Target, a bacterial DUF493 domain-containing protein (possibly just one domain of it): MSPSGKEETPLEFPLECHFRIIAEDLQNMHFVIETVLMELGVHDPLEQSNTSAKGKYISFSVSTSVESLDKLNKIDKELRLIQGVKMVL
Starting binder, a nanobody of 125 residues: QVQLVESGGGVVQTGDSLMLSCTVSGHSLSRYSAGWFRQTPRKQREFVAAIKSNGLLEIYGNSVKGRFTVSRDNAKNMVYLRMNSLKPEDTAVYFCAVGYDTDGVPLYPSDFDYWGQGTQVTVSS

This is the structural model for those sequences.
Amino acid sequence: MSPSGKEETPLEFPLECHFRIIAEDLQNMHFVIETVLMELGVHDPLEQSNTSAKGKYISFSVSTSVESLDKLNKIDKELRLIQGVKMVL
Amino acid sequence: QVQLVESGGGVVQTGDSLMLSCTVSGHSLSRYSAGWFRQTPRKQREFVAAIKSNGLLEIYGNSVKGRFTVSRDNAKNMVYLRMNSLKPEDTAVYFCAVGYDTDGVPLYPSDFDYWGQGTQVTVSS
């Protein structure tokens, strides 16, 4: 059941986005991901965390404020395109 | 056929925490993004938070960032909203919604296909 009969409030930017990036344990993955983020204008710190229980993947995270839906979608798309990144469902 | 039921609402004091749950039945949650919206009688529906189907992207409205956390458990077909540091301004009916996502990030109400009936959260001064 959808909420009905209400005008929608425009989506107000900025939005706070928390990205978790799951990548294969390839050499220099931190540097590669960080470089892509910097090219996208994301200067927030890229944190590395523990891998999955199997140790096969590395998890990275970054939180950033985005000013538009286009920017959000571009960041999401570009991260997915990095060789070794497994963000696909 | 898909049904969403929110629970966990209630009356709390300023500064309290509360966790809302959303139970999804009729379909597996694993291919859906989920979102939380809230509505007061005098204001339009407000985006609160969203989480992509794989759980790897969380998005928050500016008014709740740093205080609210959205999460999901696909095995249990559940979506959650943990609300910390509640303020009287957070008083609203909270709605859970899900929408199938393929490429874009669903953020607008029109991006979500199924909605719950809502649960009331009231924060007293």

Everything here was computed, not measured: a model predicted each interface and scored it, so both the structures and the changes in binding are predictions. Residues are numbered straight along each chain, not by an antibody scheme.

In the starting model, the nanobody lay along one strand of the target, residues 15 to 22. Its second loop and the framework just after it ran beside that strand, with L56, E58 and Y60 trading backbone hydrogen bonds with the target's R20, H18 and E16. Between those positions, L57 rested on F19, while I59 reached L15, C17 and the helix residue L72. The third loop covered a greasy patch: L107 met L11 and L69, Y108 met L11, and V105 touched L72 and bonded through its backbone to N73. At the other edge, framework residues Q44, R45 and F47 held the target's N-terminal stretch, including E7, T9 and L11.

The first variant carried D103P, in the third loop. D103 had no steady contact with the target. Engagement of the target by the D103P variant was predicted to wane sharply, and the running best stayed as it was. The model found no placement for P103 that it could trust. Proline stiffens a backbone, which may have disturbed the loop around it.

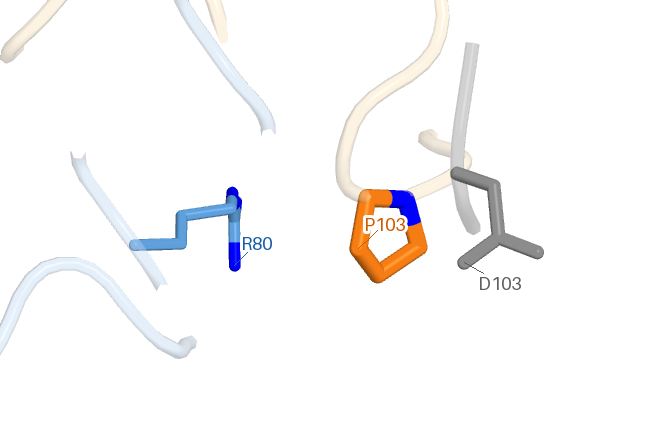
D103P laid onto the earlier design's pose, near the target's R80, with the old side chain in gray, the new one in orange and the target in blue. Dashes in these pictures mark polar contacts in a single prediction; only those that persist from model to model count as bonds in the text.

Next came a pair of swaps, E58L and L107G. E58, in the second loop, shared backbone hydrogen bonds with the target's H18, and L107, in the third, sat against L11 and L69. Affinity of the binder for the target following E58L and L107G, with the running best as reference, was predicted to fall by a large margin, so neither swap was kept. Neither new residue was placed with confidence. Glycine has no side chain to fill the greasy spot L107 occupied, which may have contributed, but the pair can't be split.

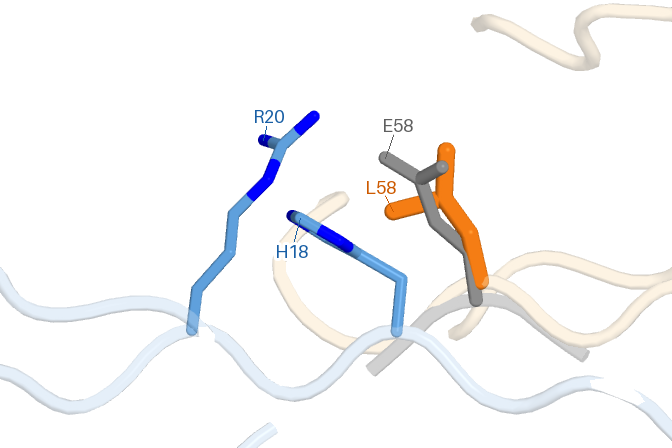
E58L beside H18 and R20 of the target.

L107 was then swapped by itself, for its close relative: L107I. The leucine's partners were again L11 and L69 of the target. The affinity annotation for L107I was a large predicted decline from the running best, which did not change. I107 had no reliable position in the model. Isoleucine is just as greasy as leucine but branches differently, so the patch may be sensitive to shape as well as to oiliness.

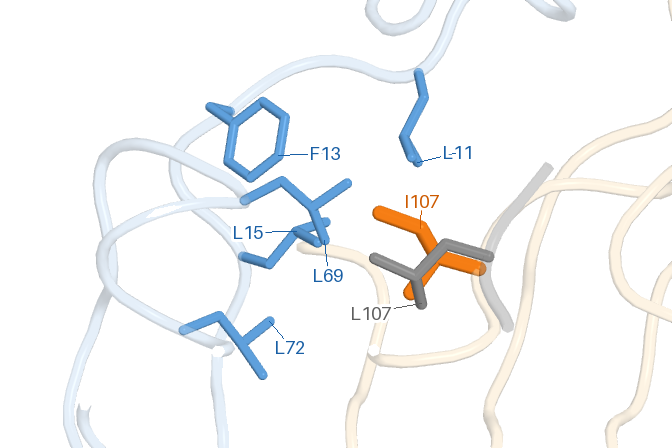
L107I among the target's L11, F13, L15, L69 and L72.

The fourth variant carried D101W, early in the third loop, where D101 made no steady contact with the target. Variant D101W, scored against the target, showed a plain predicted loss in affinity, and the running best stood. The tryptophan's position was too uncertain to read. A bulky aromatic ring in place of a small charged side chain may simply have been hard to accommodate.

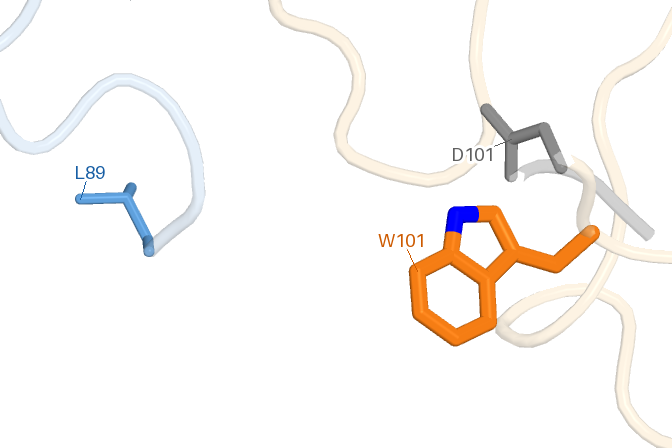
D101W, with the target's L89 nearby.

Two swaps came together in the next variant: G55D in the second loop and Y108N in the third. G55 only grazed the target's R20, while Y108 lay against L11. Introducing G55D and Y108N into the binder was predicted to decrease its affinity for the target greatly, and the running best was retained. Neither residue had a dependable pose. Asparagine is smaller and more polar than tyrosine, so it may have suited L11 less well, but the aspartate could equally be to blame.

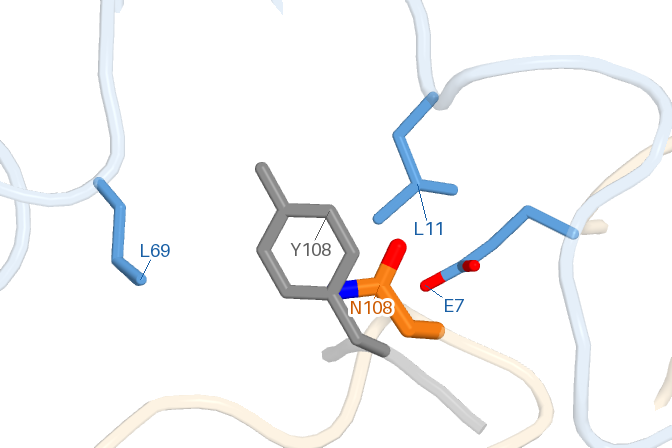
Y108N near E7, L11 and L69 of the target.

Position 55 came up again, alone, with G55E. The glycine's only neighbor on the target was R20, and that contact was slight. Engagement of the target by the G55E variant was predicted to wane severely, leaving the running best in place. An acid near an arginine sounds attractive, yet the model gave E55 no trustworthy position, so no such pairing could be claimed. A long side chain where there had been none may have crowded the strand.

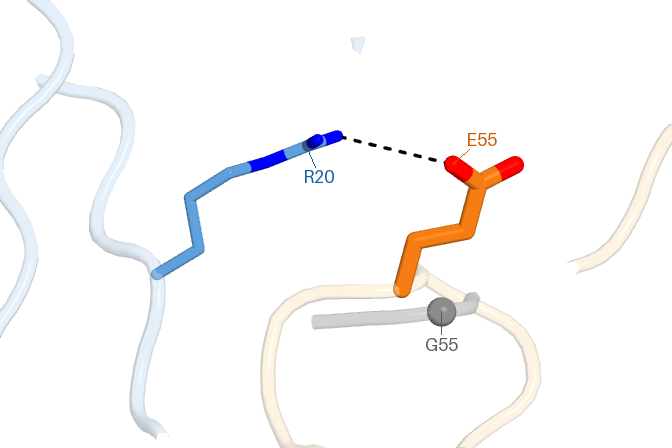
G55E beside the target's R20.

The seventh variant paired L57F with I59G, both in the second loop. L57 rested on the target's F19, and I59 filled the space between L15, C17 and L72. Affinity of the binder for the target following L57F and I59G, compared with the running best, was predicted to drop heavily, and both swaps were discarded. The model was unsure where either residue went. Removing isoleucine's greasy side chain probably cost something, though the share owed to phenylalanine is unknown.

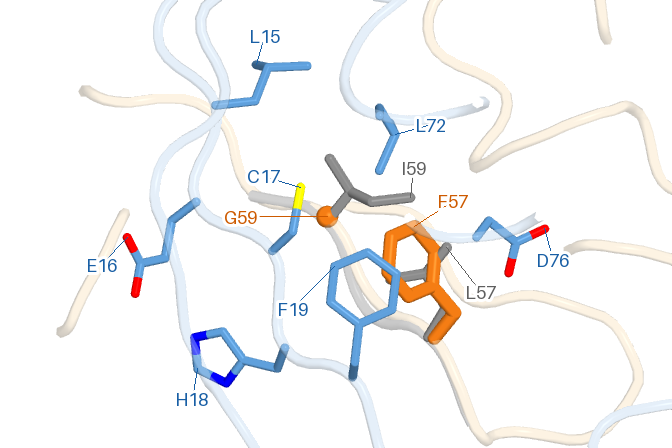
L57F and I59G laid onto the earlier design's pose, over L15, E16, C17, H18, F19, L72 and D76 of the target.

Then came L56I together with Y108L. L56 shared backbone hydrogen bonds with the target's R20 and touched R20, I22 and M87 with its side chain; Y108 sat on L11. The affinity annotation for L56I and Y108L was a plain predicted decline from the running best, which was kept. Neither replacement could be placed reliably. Both stayed greasy, so a loss of oiliness is not an obvious explanation, and the contacts offer no other.

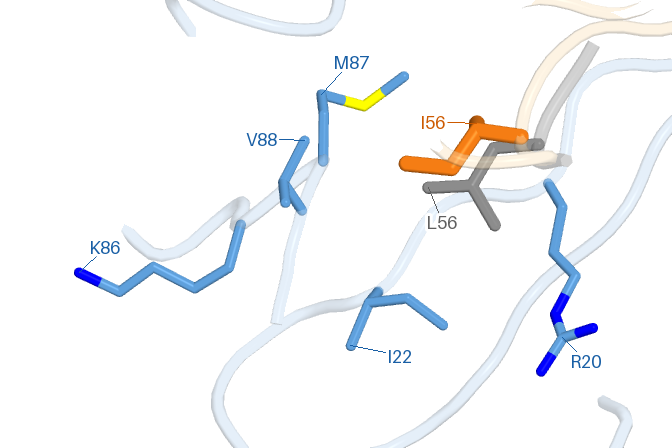
L56I facing R20, I22, K86, M87 and V88 of the target.

G55S put a small polar side chain where the glycine had only brushed R20. Variant G55S, scored against the target, showed a plain predicted loss in affinity, and the running best stayed. This time the pose was readable: S55 formed a hydrogen bond with the target's D76, and E58 gained contact with H18, but N54 let go of L89. The new bond evidently did not make up the difference. Even a small side chain may be unwelcome at this position.

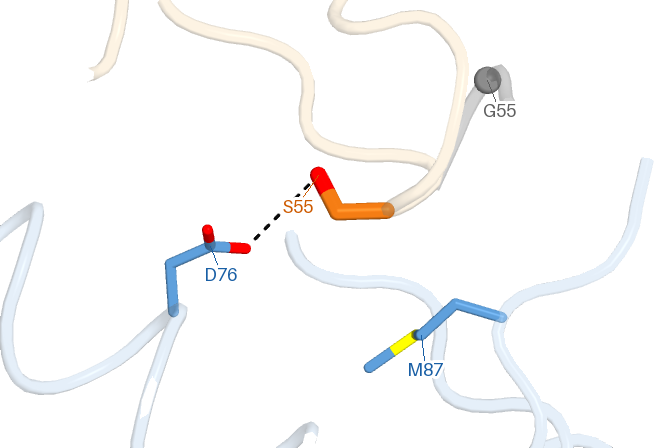
G55S near D76 and M87 of the target, with the old binder laid onto the new pose.

The next pair was N54G and Y108S. N54, in the second loop, touched the target's L89, and Y108 touched L11. Introducing N54G and Y108S into the binder was predicted to decrease its affinity for the target greatly, so the running best held. Neither residue was positioned with any certainty. Both swaps shortened a side chain that had been in contact, which may explain the loss without saying which mattered more.

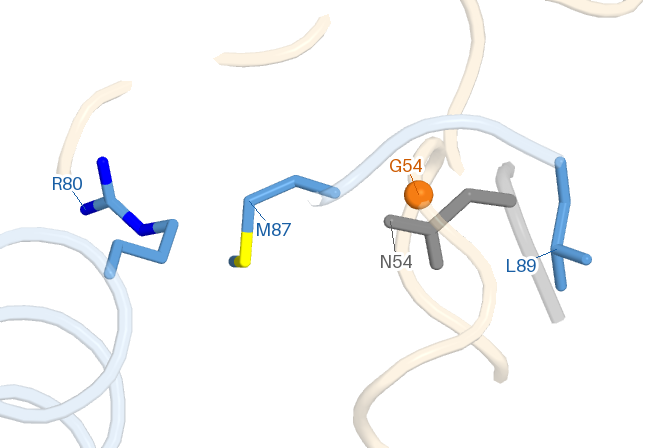
N54G near R80, M87 and L89 of the target.

L56I returned, now alongside I59Y. L56 bonded to R20 through the backbone and rested on R20, I22 and M87, while I59 sat among L15, C17 and L72. Engagement of the target by the L56I and I59Y variant was predicted to wane badly, and nothing was carried forward. Again there was no firm placement for either side chain. Tyrosine is larger than isoleucine and carries a polar group, so it may have fitted poorly among the target's greasy residues, but L56I clouds the reading.

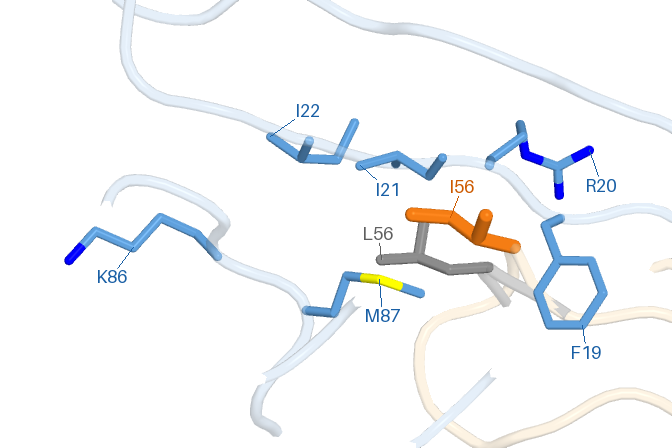
L56I laid onto the earlier design's pose, by F19, R20, I21, I22, K86 and M87 of the target.

Y108Q gave position 108 a trial of its own, replacing the tyrosine that lay on L11. Affinity of the binder for the target following Y108Q, with the running best as reference, was predicted to be roughly maintained. With no clear gain, the swap was not carried forward. Q108 made only light contact with E8, T9 and L11, and framework residues R45 and W115 came away from P3. Glutamine is polar enough to sit comfortably near this loop's edge, which may be why so little changed.

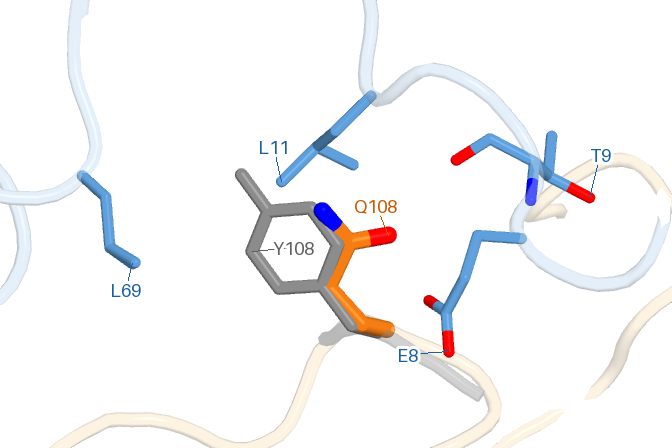
Y108Q beside the target's E8, T9, L11 and L69.

S53G fell in the second loop, at a serine with no steady contact with the target. The affinity annotation for S53G was a large predicted decline from the running best, which stayed put. The model could not settle the new glycine's position. Glycine makes a backbone more flexible, and that may have loosened a loop whose neighbors do the binding.

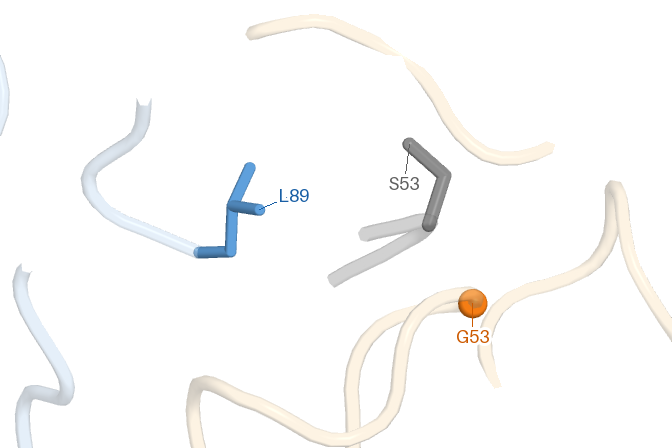
S53G, with the target's L89 nearby.

Next, N54D was combined with D101E. N54 touched the target's L89, and D101 had no steady contact. Variant N54D and D101E, scored against the target, showed a plain predicted gain in affinity, and it became the running best. D54 formed a salt bridge with R80 and rested on V88. Nearby, K52 formed a salt bridge with D76, and L57 also reached D76, while R45 and W115 lost P3. E101 still touched nothing steadily. The new charge pairing is a likely reason for the gain, though the two swaps were not separated.

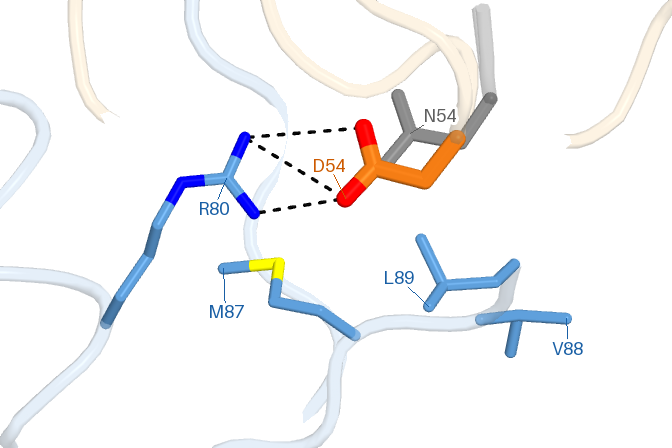
N54D facing R80, M87, V88 and L89 of the target.

D103P was then tried again, on the new background. D103 still had no steady contact with the target. Introducing D103P into the binder was predicted to decrease its affinity for the target plainly, so the running best was unchanged. P103 came only lightly against D76, and D54 picked up L89. Those small additions don't explain a loss; proline's stiffness remains a reasonable suspect.

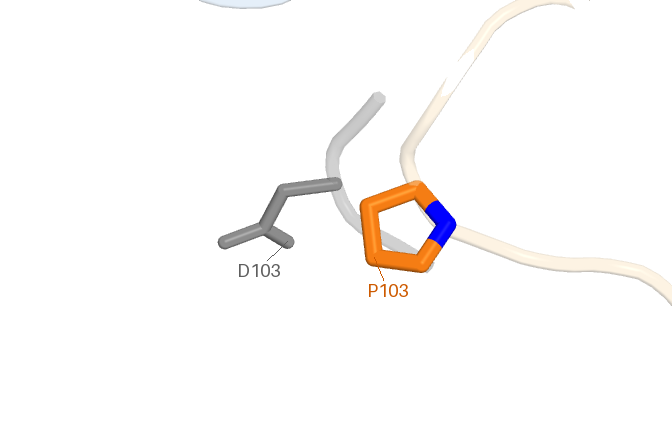
D103P in the third loop, with no target residue close enough to be drawn.

D54P tested the recently added aspartate, which held R80 by a salt bridge and touched V88. Engagement of the target by the D54P variant was predicted to wane drastically, and D54 stayed. P54 rested on V88 and L89, and K52 touched D76, but proline has no charge to offer R80. Losing that salt bridge is the simplest explanation, although proline's rigidity may have added to the damage.

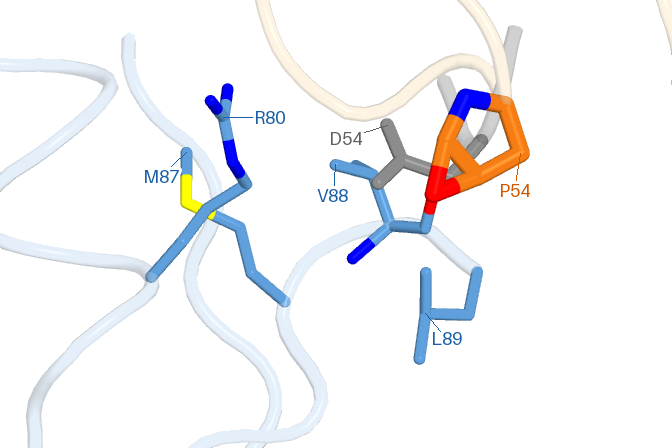
D54P by R80, M87, V88 and L89 of the target.

E58Y changed the residue that shared backbone hydrogen bonds with H18 and also rested on it. Affinity of the binder for the target following E58Y, relative to the running best, was predicted to fall by a large margin, and the glutamate was kept. Y58 retained both kinds of contact with H18, and L57 even gained L72. The contacts, then, do not explain the loss.

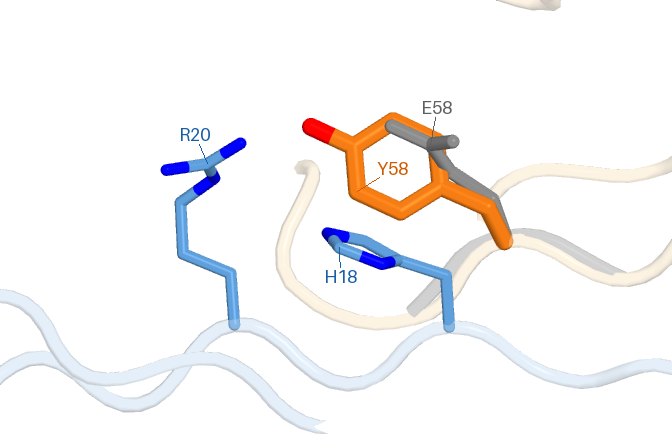
E58Y beside H18 and R20 of the target.

P106K changed a third-loop proline that had no steady contact with the target. The affinity annotation for P106K was a plain predicted improvement over the running best, so the lysine was carried forward. K106 itself touched nothing steadily. Elsewhere, Q44 gained contact with E7 and E8 and a hydrogen bond to the backbone of E8, while D54 lost V88. A positive charge may suit a target rich in acids, but no direct contact shows it.

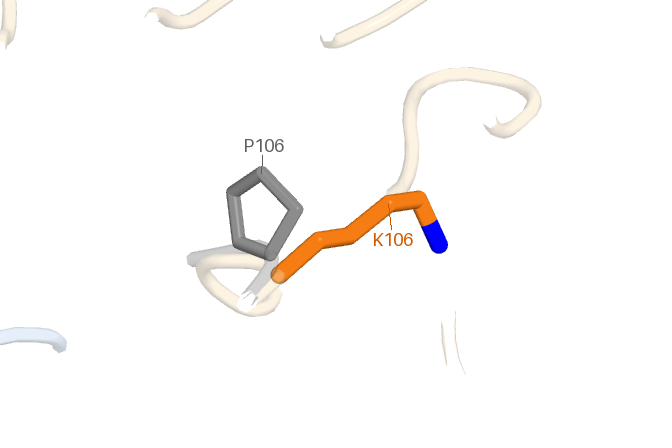
P106K in the third loop, with no target residue close enough to be drawn.

That last variant was the overall best, predicted to bind far better than the starting design. It carried N54D, D101E and P106K, and its modelled interface was held with moderate confidence.

Final binder: QVQLVESGGGVVQTGDSLMLSCTVSGHSLSRYSAGWFRQTPRKQREFVAAIKSDGLLEIYGNSVKGRFTVSRDNAKNMVYLRMNSLKPEDTAVYFCAVGYETDGVKLYPSDFDYWGQGTQVTVSS

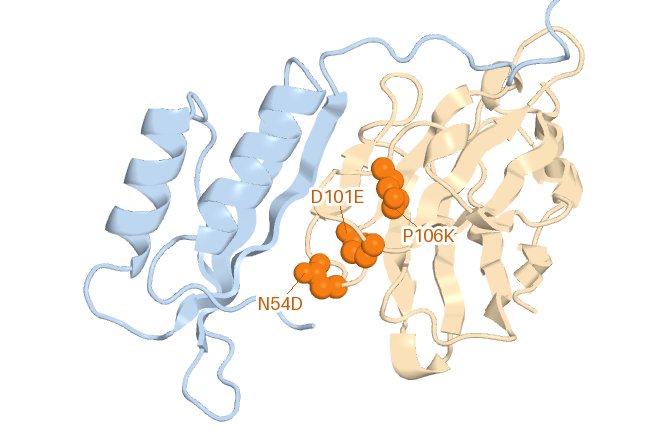
The whole final complex, with the target in pale blue, the binder in pale orange and the changed side chains as orange spheres.

What does this target want from a binder? The predictions favor a strand-like second loop laid along residues 15 to 22, with backbone hydrogen bonds from positions 56, 58 and 60. Leucine at 56 and 57 and isoleucine at 59 supply the greasy contacts; replacements there did poorly, but only ever in pairs, so the individual costs are uncertain. Glutamate is favored at 58, where tyrosine alone fared much worse for reasons the contacts don't reveal.

Charge matters at the loop's tip. An acid at 54 can pair with the target's R80, and K52 can pair with D76. The gain arrived with D101E alongside, but the heavy predicted loss from D54P supports keeping the aspartate. Position 55 should remain glycine, since serine, aspartate and glutamate all came with losses, the aspartate in a pair. Serine is favored over glycine at 53.

In the third loop, 107 calls for leucine to cover L11, F13 and L69; even isoleucine was a poor substitute. Position 108 is more forgiving, with glutamine about as good as tyrosine. Residues that touch nothing still count: the predictions disfavor proline at 103 and tryptophan at 101, and favor lysine at 106. Finally, framework residues Q44, R45 and F47 grip the target's E7 to L11 stretch. They were never swapped, so the model supports keeping them but says nothing about alternatives.